# Designing a nanobody against GTP cyclohydrolase 1 type 2

Target, GTP cyclohydrolase 1 type 2 from Gammaproteobacteria: MEFKLEIYAPASEVIAIRDALNSAGAGVVGNYDSVISIVKISGFWRPNSKAQPVTGSKGEINFGEEVRIDVRCKKERVQAALDAVRAVHPYEEPAINILPLYNHEFN

Starting nanobody, numbered sequentially along the chain: QVQLVESGGGLVQPGGSLRLSCAASRSLSSFYGTGWYRQAPGKERESVASHNRNSGPKYADSVKGRFTISRDNAKNTVYLQMNSLKPEDTAVYYCTTEYGFYRGSSWGQGTQVTVSS

Backbone model:
């Protein structure tokens, strides 16, 4: 059973994360390794009254850009991939989605 | 993880100046914003100065005209120039970075600034 990992990061961190994923056996497809996809994203956020924003005022809508790194990973490698990414990721608590893939159930 | 290391604190007489430095372990371009907070004994941590990609510098009312935030991208360093220091500026000063998208922030260990009357 395979999973899709979606890892959010600054664009400057893509290569380090690609290599960490590969070292853990994520992104291996047949005779290819280091297989990732990069999705450019932009979005909004607003700190609430209890937030401690570094740069904005509470209640202000902010806008920014980052990337989402997508990779396929066999179930037995998922935890190692997560550990490897967290070791190099600039964020203490990076946003990572872990989605089961049902490709094996359909032809 | 990002490491932030502050330096440049110390003891200074009222009316004096200090320049705080914050060295980051990553390119400053990896952050949406950077800033300085301070915490005096028995008080809550408060924002002093900040800068982000979308707006110019912002300052607490208590330091406007006296403090200036700046950065050197080549050295991955953020600065706080503190002029006309007052005893009420005595605090531990923390460098901080914001990742954006509610991903959180990183904080330094702090540097003590003491303004003795």

All structures and effects on binding described here were computed, and none was measured in a laboratory.

## Variant 1

Ser30Tyr + Tyr99Thr + Phe101His reduced predicted binding. The changes enlarged a CDR1 side chain and replaced two large CDR3 aromatics with smaller, more polar groups. Neither this variant nor its parent, the starting nanobody, had a reliable docked position, so no contact could explain the result.

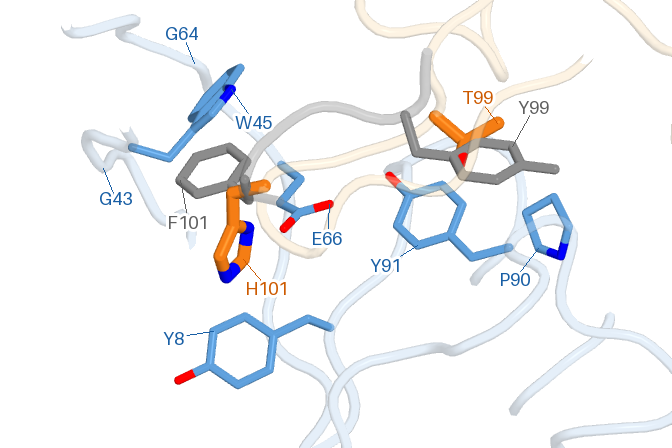
Phe101His and Tyr99Thr with target Trp45, Glu66 and Tyr91, showing old side chains in gray, new ones in orange and target residues in blue. The close-ups each come from a single predicted structure, whose polar contacts are dashed; the discussion ignores those that don't recur across predictions.

## Variant 2

Tyr32His + Gly33Leu + Tyr99Met was predicted to be harmful. Two tyrosines were lost and CDR1 gained a branched side chain, but the docking remained too uncertain to assign a cause.

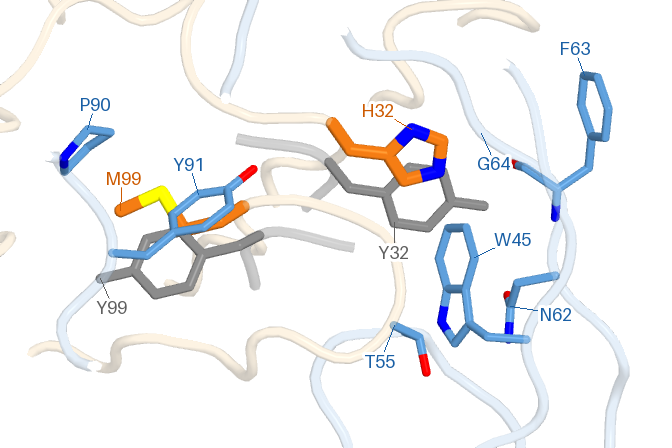
Tyr32His and Tyr99Met with target Trp45, Asn62 and Tyr91.

## Variant 3

With Gly33Arg, predicted binding was reduced. Although no dependable complex emerged, this single change suggested that a long, charged side chain suited this CDR1 position poorly.

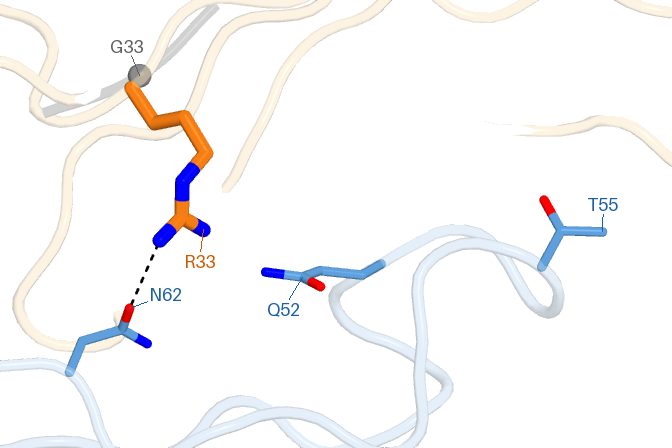
Gly33Arg with target Gln52, Thr55 and Asn62.

## Variant 4

Ser30Asn + Tyr32Arg + Phe101Leu left predicted binding essentially unchanged. Because neither design docked convincingly, the result said little about whether the two aromatic rings were dispensable. The starting nanobody remained the parent.

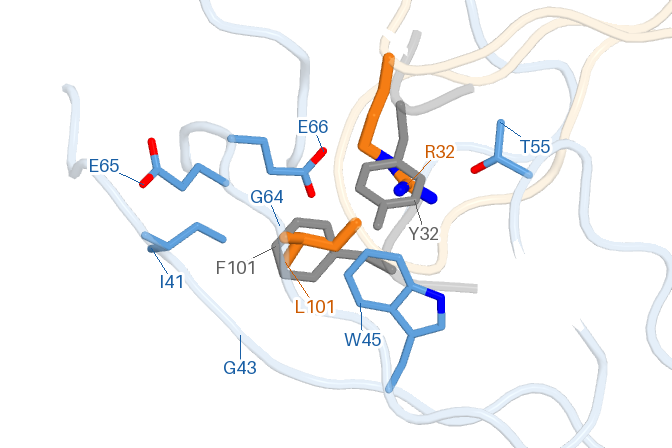
Phe101Leu and Tyr32Arg with target Gly43, Trp45 and Glu66.

## Variant 5

Asn52Thr improved predicted binding. The nanobody now settled into a defined position, with CDR2 residue Thr52 just brushing target Val54 and Thr55. Such light contact hardly explained the gain, although the β-branched threonine may have helped to shape CDR2. This variant became the parent.

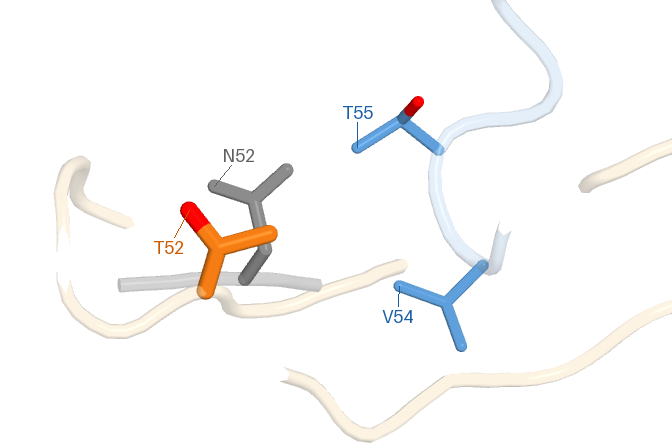
Asn52Thr with target Val54 and Thr55.

## Variant 6

Tyr32Asn + Tyr99Val + Phe101Tyr was predicted to be highly damaging. In the parent, Tyr32 lay against target Trp45 and Tyr99 against target Tyr91, while Phe101 covered target Gly43, Trp45 and Gly64 through Glu66. Glycines leave room for a ring to approach the backbone closely. Removing two rings and adding a hydroxyl to the third probably disturbed this packing, and the defined docking was lost.

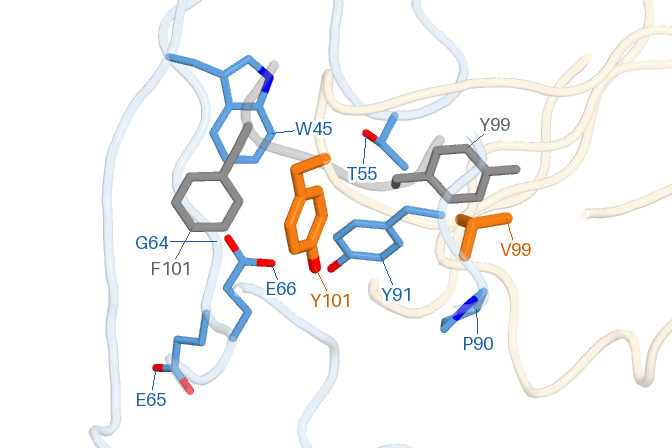
Phe101Tyr and Tyr99Val with target Trp45, Gly64, Glu66 and Tyr91.

## Variant 7

Ser30Ala was predicted to be tolerated. The CDR1 serine had hydrogen-bonded to target Ser12 and Glu13, whereas alanine rested against target Pro90. Elsewhere, Tyr37 lost contact with target Gln52, and Arg103 with target Tyr8. The serine's hydrogen bonds appeared replaceable, but alanine offered no advantage and was not kept.

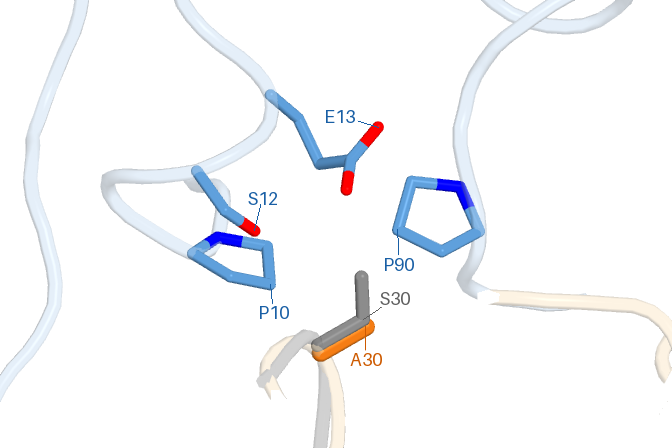
Ser30Ala with target Pro10, Ser12, Glu13 and Pro90.

## Variant 8

Tyr32Asp + Lys58Ser + Tyr99Asp sharply reduced predicted binding. Lys58 in CDR2 had only grazed target Thr55, but the tyrosines had packed against target Trp45 and Tyr91. Short carboxylates are poor substitutes for rings, particularly on a surface rich in glutamate, which may explain why no reliable complex formed.

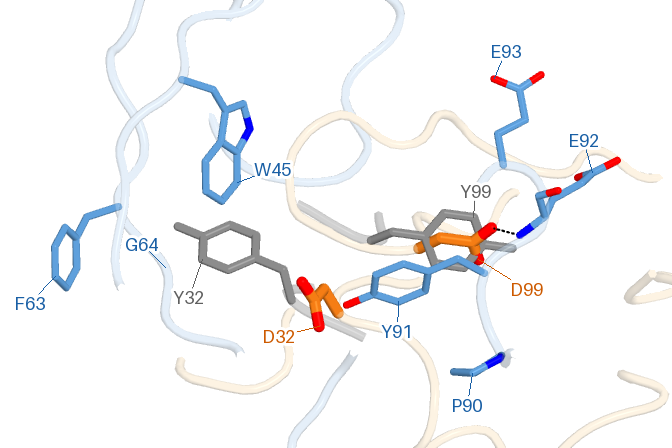
Tyr99Asp and Tyr32Asp with target Trp45, Tyr91, Glu92 and Glu93.

## Variant 9

Tyr32Ile + Thr34Tyr + Ser50Gln was predicted to be very harmful. The parent's Ser50 fitted against target Val54 and Thr55, with Thr34 just reaching the same valine. The larger replacements may have crowded this target loop, while Ile32 removed a ring from beside target Trp45. The docking became uncertain, and these effects could not be separated.

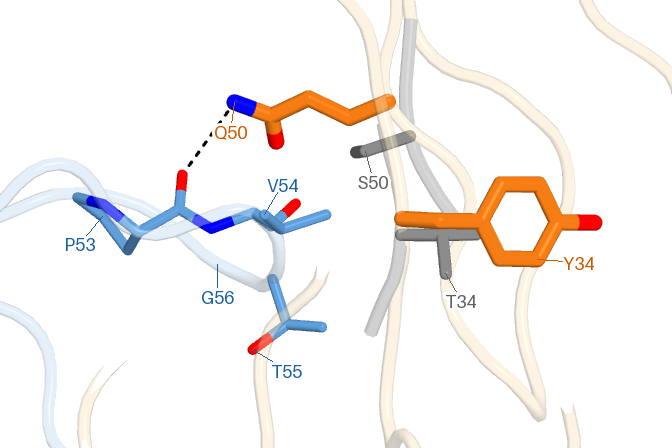
Ser50Gln and Thr34Tyr with target Pro53, Val54 and Thr55.

## Variant 10

After Arg26Glu + Thr97Gln + Tyr99Trp, predicted binding was greatly reduced. Arg26 in CDR1 had formed a salt bridge with target Glu13, hydrogen-bonded to the backbone of target Val88 and His89, and packed against target Pro90. Glutamate would repel that acid and could not donate those bonds. Charge reversal was thus a plausible cause of the lost docking, although the variant also enlarged Thr97 near target Val54 and Tyr99 beside target Tyr91.

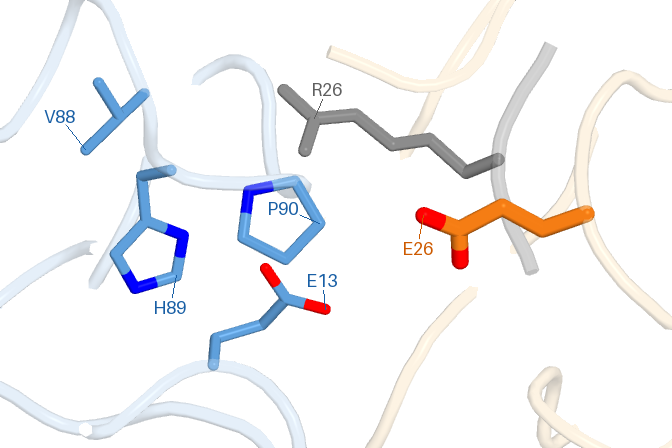
Arg26Glu with target Glu13, Val88, His89 and Pro90.

## Variant 11

Tyr32Arg + Asn54Pro + Gly100Ser reduced predicted binding. In the parent, CDR2 residue Asn54 hydrogen-bonded to the backbone of target Phe63, a role that proline cannot fill. The other changes altered two neighbors of target Trp45, the closely packed Tyr32 and the lightly touching Gly100. Without a trustworthy complex, none could be singled out.

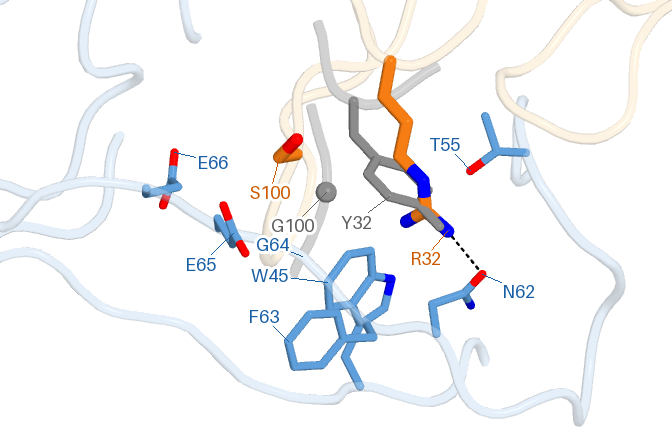
Tyr32Arg and Gly100Ser with target Trp45, Asn62 and Phe63.

## Variant 12

Glu98Ile + Tyr99Val + Arg103Val was predicted to be severely damaging. Glu98 had hydrogen-bonded to target Trp45 and the backbone of target Val54. Arg103 had paired with target Glu66 and lain against target Tyr8 and Tyr91. The aliphatic replacements could make none of these polar bonds, and Val99 removed another ring from beside target Tyr91. Together, these CDR3 losses probably accounted for the failure to dock reliably.

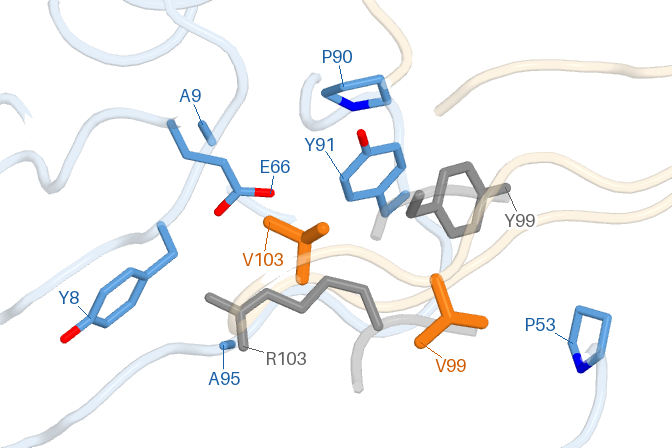
Arg103Val and Tyr99Val with target Tyr8, Glu66 and Tyr91.

## Variant 13

For Ser30Val + Gly33Tyr + Arg103Leu, predicted binding was much reduced, and the docking was again uncertain. Variant 7 had shown that the hydrogen bonds of Ser30 could be spared. Likelier causes were a bulky ring where Gly33 had skimmed target Val54, and the loss of the salt bridge from Arg103 to target Glu66.

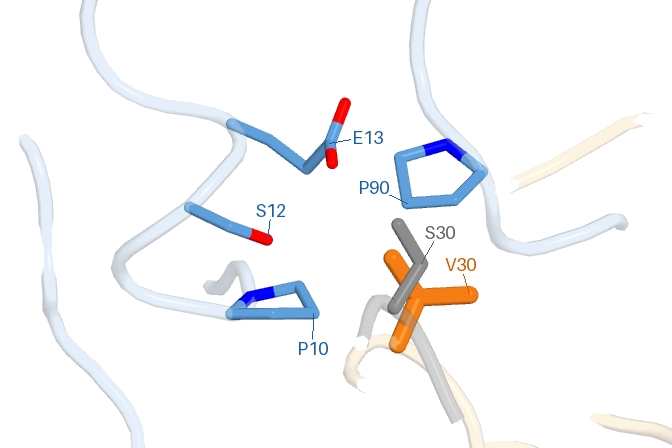
Ser30Val with target Pro10, Ser12, Glu13 and Pro90.

## Variant 14

Gly33Ala + Gly100Pro + Tyr102Gly greatly improved predicted binding. Where the glycines had made only glancing contact, Ala33 now packed against target Val54 and Pro100 against target Trp45. Tyr102 had had no consistent partner, and its replacement lightly touched the same tryptophan.

Tyr32 also reached target Asn62, and Tyr99 extended to target Pro10 and Pro90, although Ser30 lost its hydrogen bonds and Tyr37 left target Gln52. A methyl group may have filled a gap too small for the earlier replacements at position 33, and proline may have stiffened CDR3, but no change was tested alone. All three passed into the new parent.

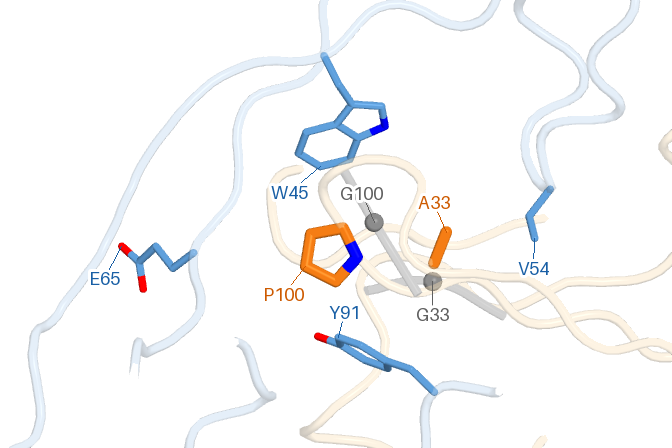
Gly100Pro and Gly33Ala with target Trp45 and Val54.

## Variant 15

Arg53Val was predicted to be harmless. Neither side chain at this CDR2 position made lasting contact with the target, consistent with the lack of effect. The parent was retained.

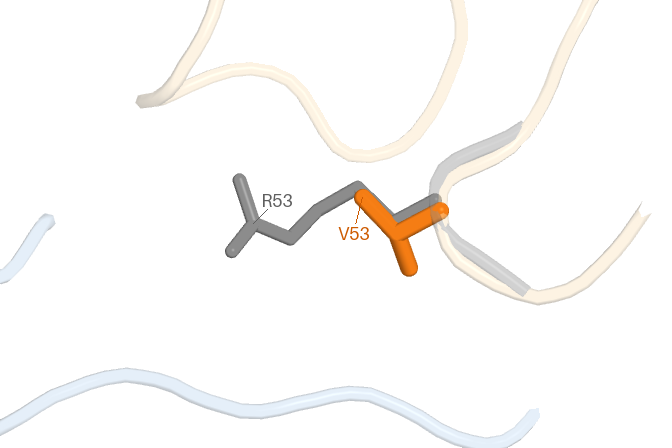
Arg53Val, with no target residue close enough to be drawn.

## Variant 16

Glu98Phe strongly reduced predicted binding. Phenylalanine packed against target Pro53 and Val54 but gave up the glutamate's hydrogen bond to the backbone of that valine. Tyr32 lost target Asn62, Tyr37 lost target Val54, and Asn54 lost its bond to target Phe63. Hydrogen bonds gained from Gln1 to target His89 and from Ser30 to target Ser12 and Glu13 did not compensate. As variant 12 had hinted, position 98 seemed to need a hydrogen-bond acceptor more than added nonpolar surface.

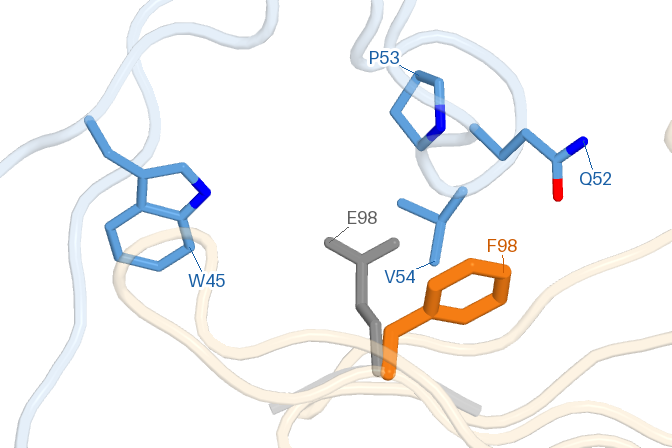
Glu98Phe with target Trp45, Gln52, Pro53 and Val54.

## Variant 17

Predicted binding was about the same with Ser50Gly. Packing against target Val54 and Thr55 loosened, and Lys58 lost its bond to the backbone of that threonine. Meanwhile, Ser30 regained its hydrogen bonds and Tyr37 returned to target Gln52. The shifts apparently balanced, and the parent kept its serine.

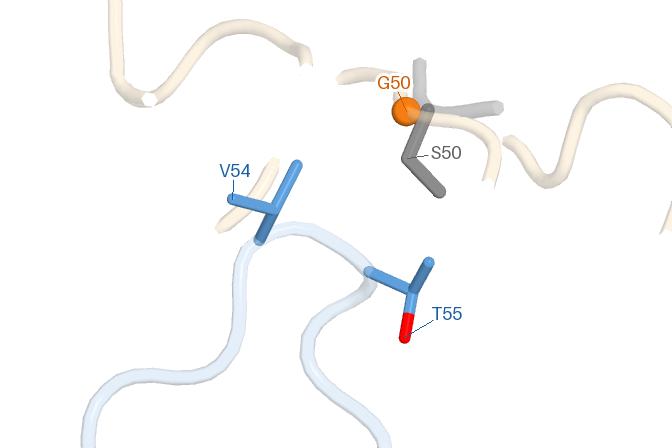
Ser50Gly with target Val54 and Thr55.

## Variant 18

Ser29Gly + Phe101Asn + Arg103Phe was predicted to be extremely harmful. Ser29 had made only marginal contact with target Ser12, so the CDR3 changes more probably explained the lost docking. Asparagine could not cover the target strands around Gly43 and Gly64 as Phe101 had, and Phe103 could not form a salt bridge with target Glu66.

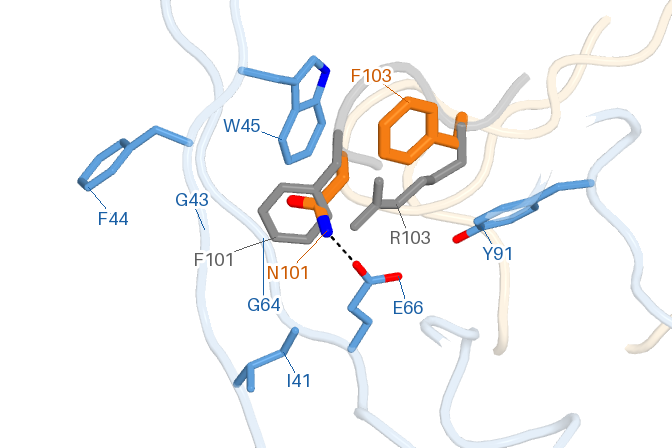
Phe101Asn and Arg103Phe with target Gly43, Trp45, Glu66 and Tyr91.

## Variant 19

Thr34Met + Arg53Val + Tyr99Phe was predicted to be advantageous. Phe99 kept the tyrosine's packing against target Pro10, Pro90 and Tyr91, so the hydroxyl appeared unnecessary in this largely nonpolar patch. Met34, like threonine, only brushed target Val54, and Val53 made no steady contact. Arg26 gained a hydrogen bond to the backbone of target His89, and Ser30 bonded again to target Ser12 and Glu13. Since Arg53Val alone had been neutral, the gain probably involved one or both of the other changes. All three were kept.

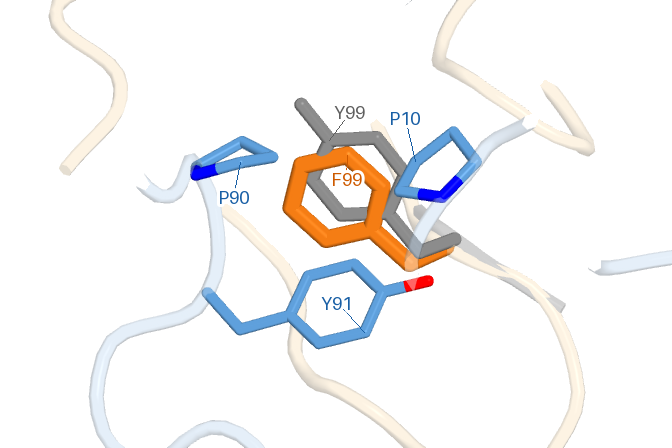
Tyr99Phe with target Pro10, Pro90 and Tyr91.

## The resulting nanobody

Variant 19 was the best design, with a confidently modelled interface and far better predicted binding than the start. It carried Gly33Ala + Thr34Met + Asn52Thr + Arg53Val + Tyr99Phe + Gly100Pro + Tyr102Gly.

Final sequence: QVQLVESGGGLVQPGGSLRLSCAASRSLSSFYAMGWYRQAPGKERESVASHTVNSGPKYADSVKGRFTISRDNAKNTVYLQMNSLKPEDTAVYYCTTEFPFGRGSSWGQGTQVTVSS

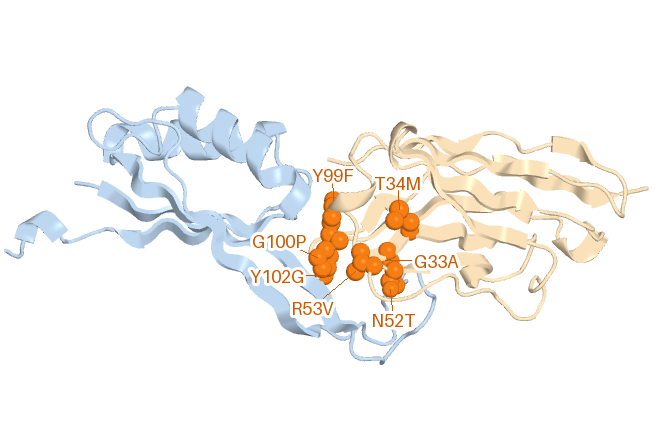
The final complex, with the target in pale blue, the nanobody in pale orange and side chains that differ from the start as orange spheres.

## What the predictions favored

The predictions favored rings on two target surfaces. Nanobody Tyr32, Pro100 and Phe101 gathered around target Trp45, with Phe101 also covering the glycine-containing strands. Nanobody Phe99 lay against target Pro10, Pro90 and Tyr91. Target Val54 and Thr55 suited compact neighbors, such as nanobody Ala33 and Ser50, with threonine preferred to asparagine at position 52.

The favored polar anchors were nanobody Arg26 at target Glu13, Arg103 at target Glu66, and Glu98 and Asn54 at the backbone of target Val54 and Phe63, respectively. Position 53 and the hydrogen bonds of Ser30 mattered little.

The clearest changes to avoid, each tested alone, were arginine at position 33 and phenylalanine at position 98. Evidence from combined changes also argued against removing either anchoring arginine, crowding the target loop at Val54, or replacing the interface rings with small or acidic side chains.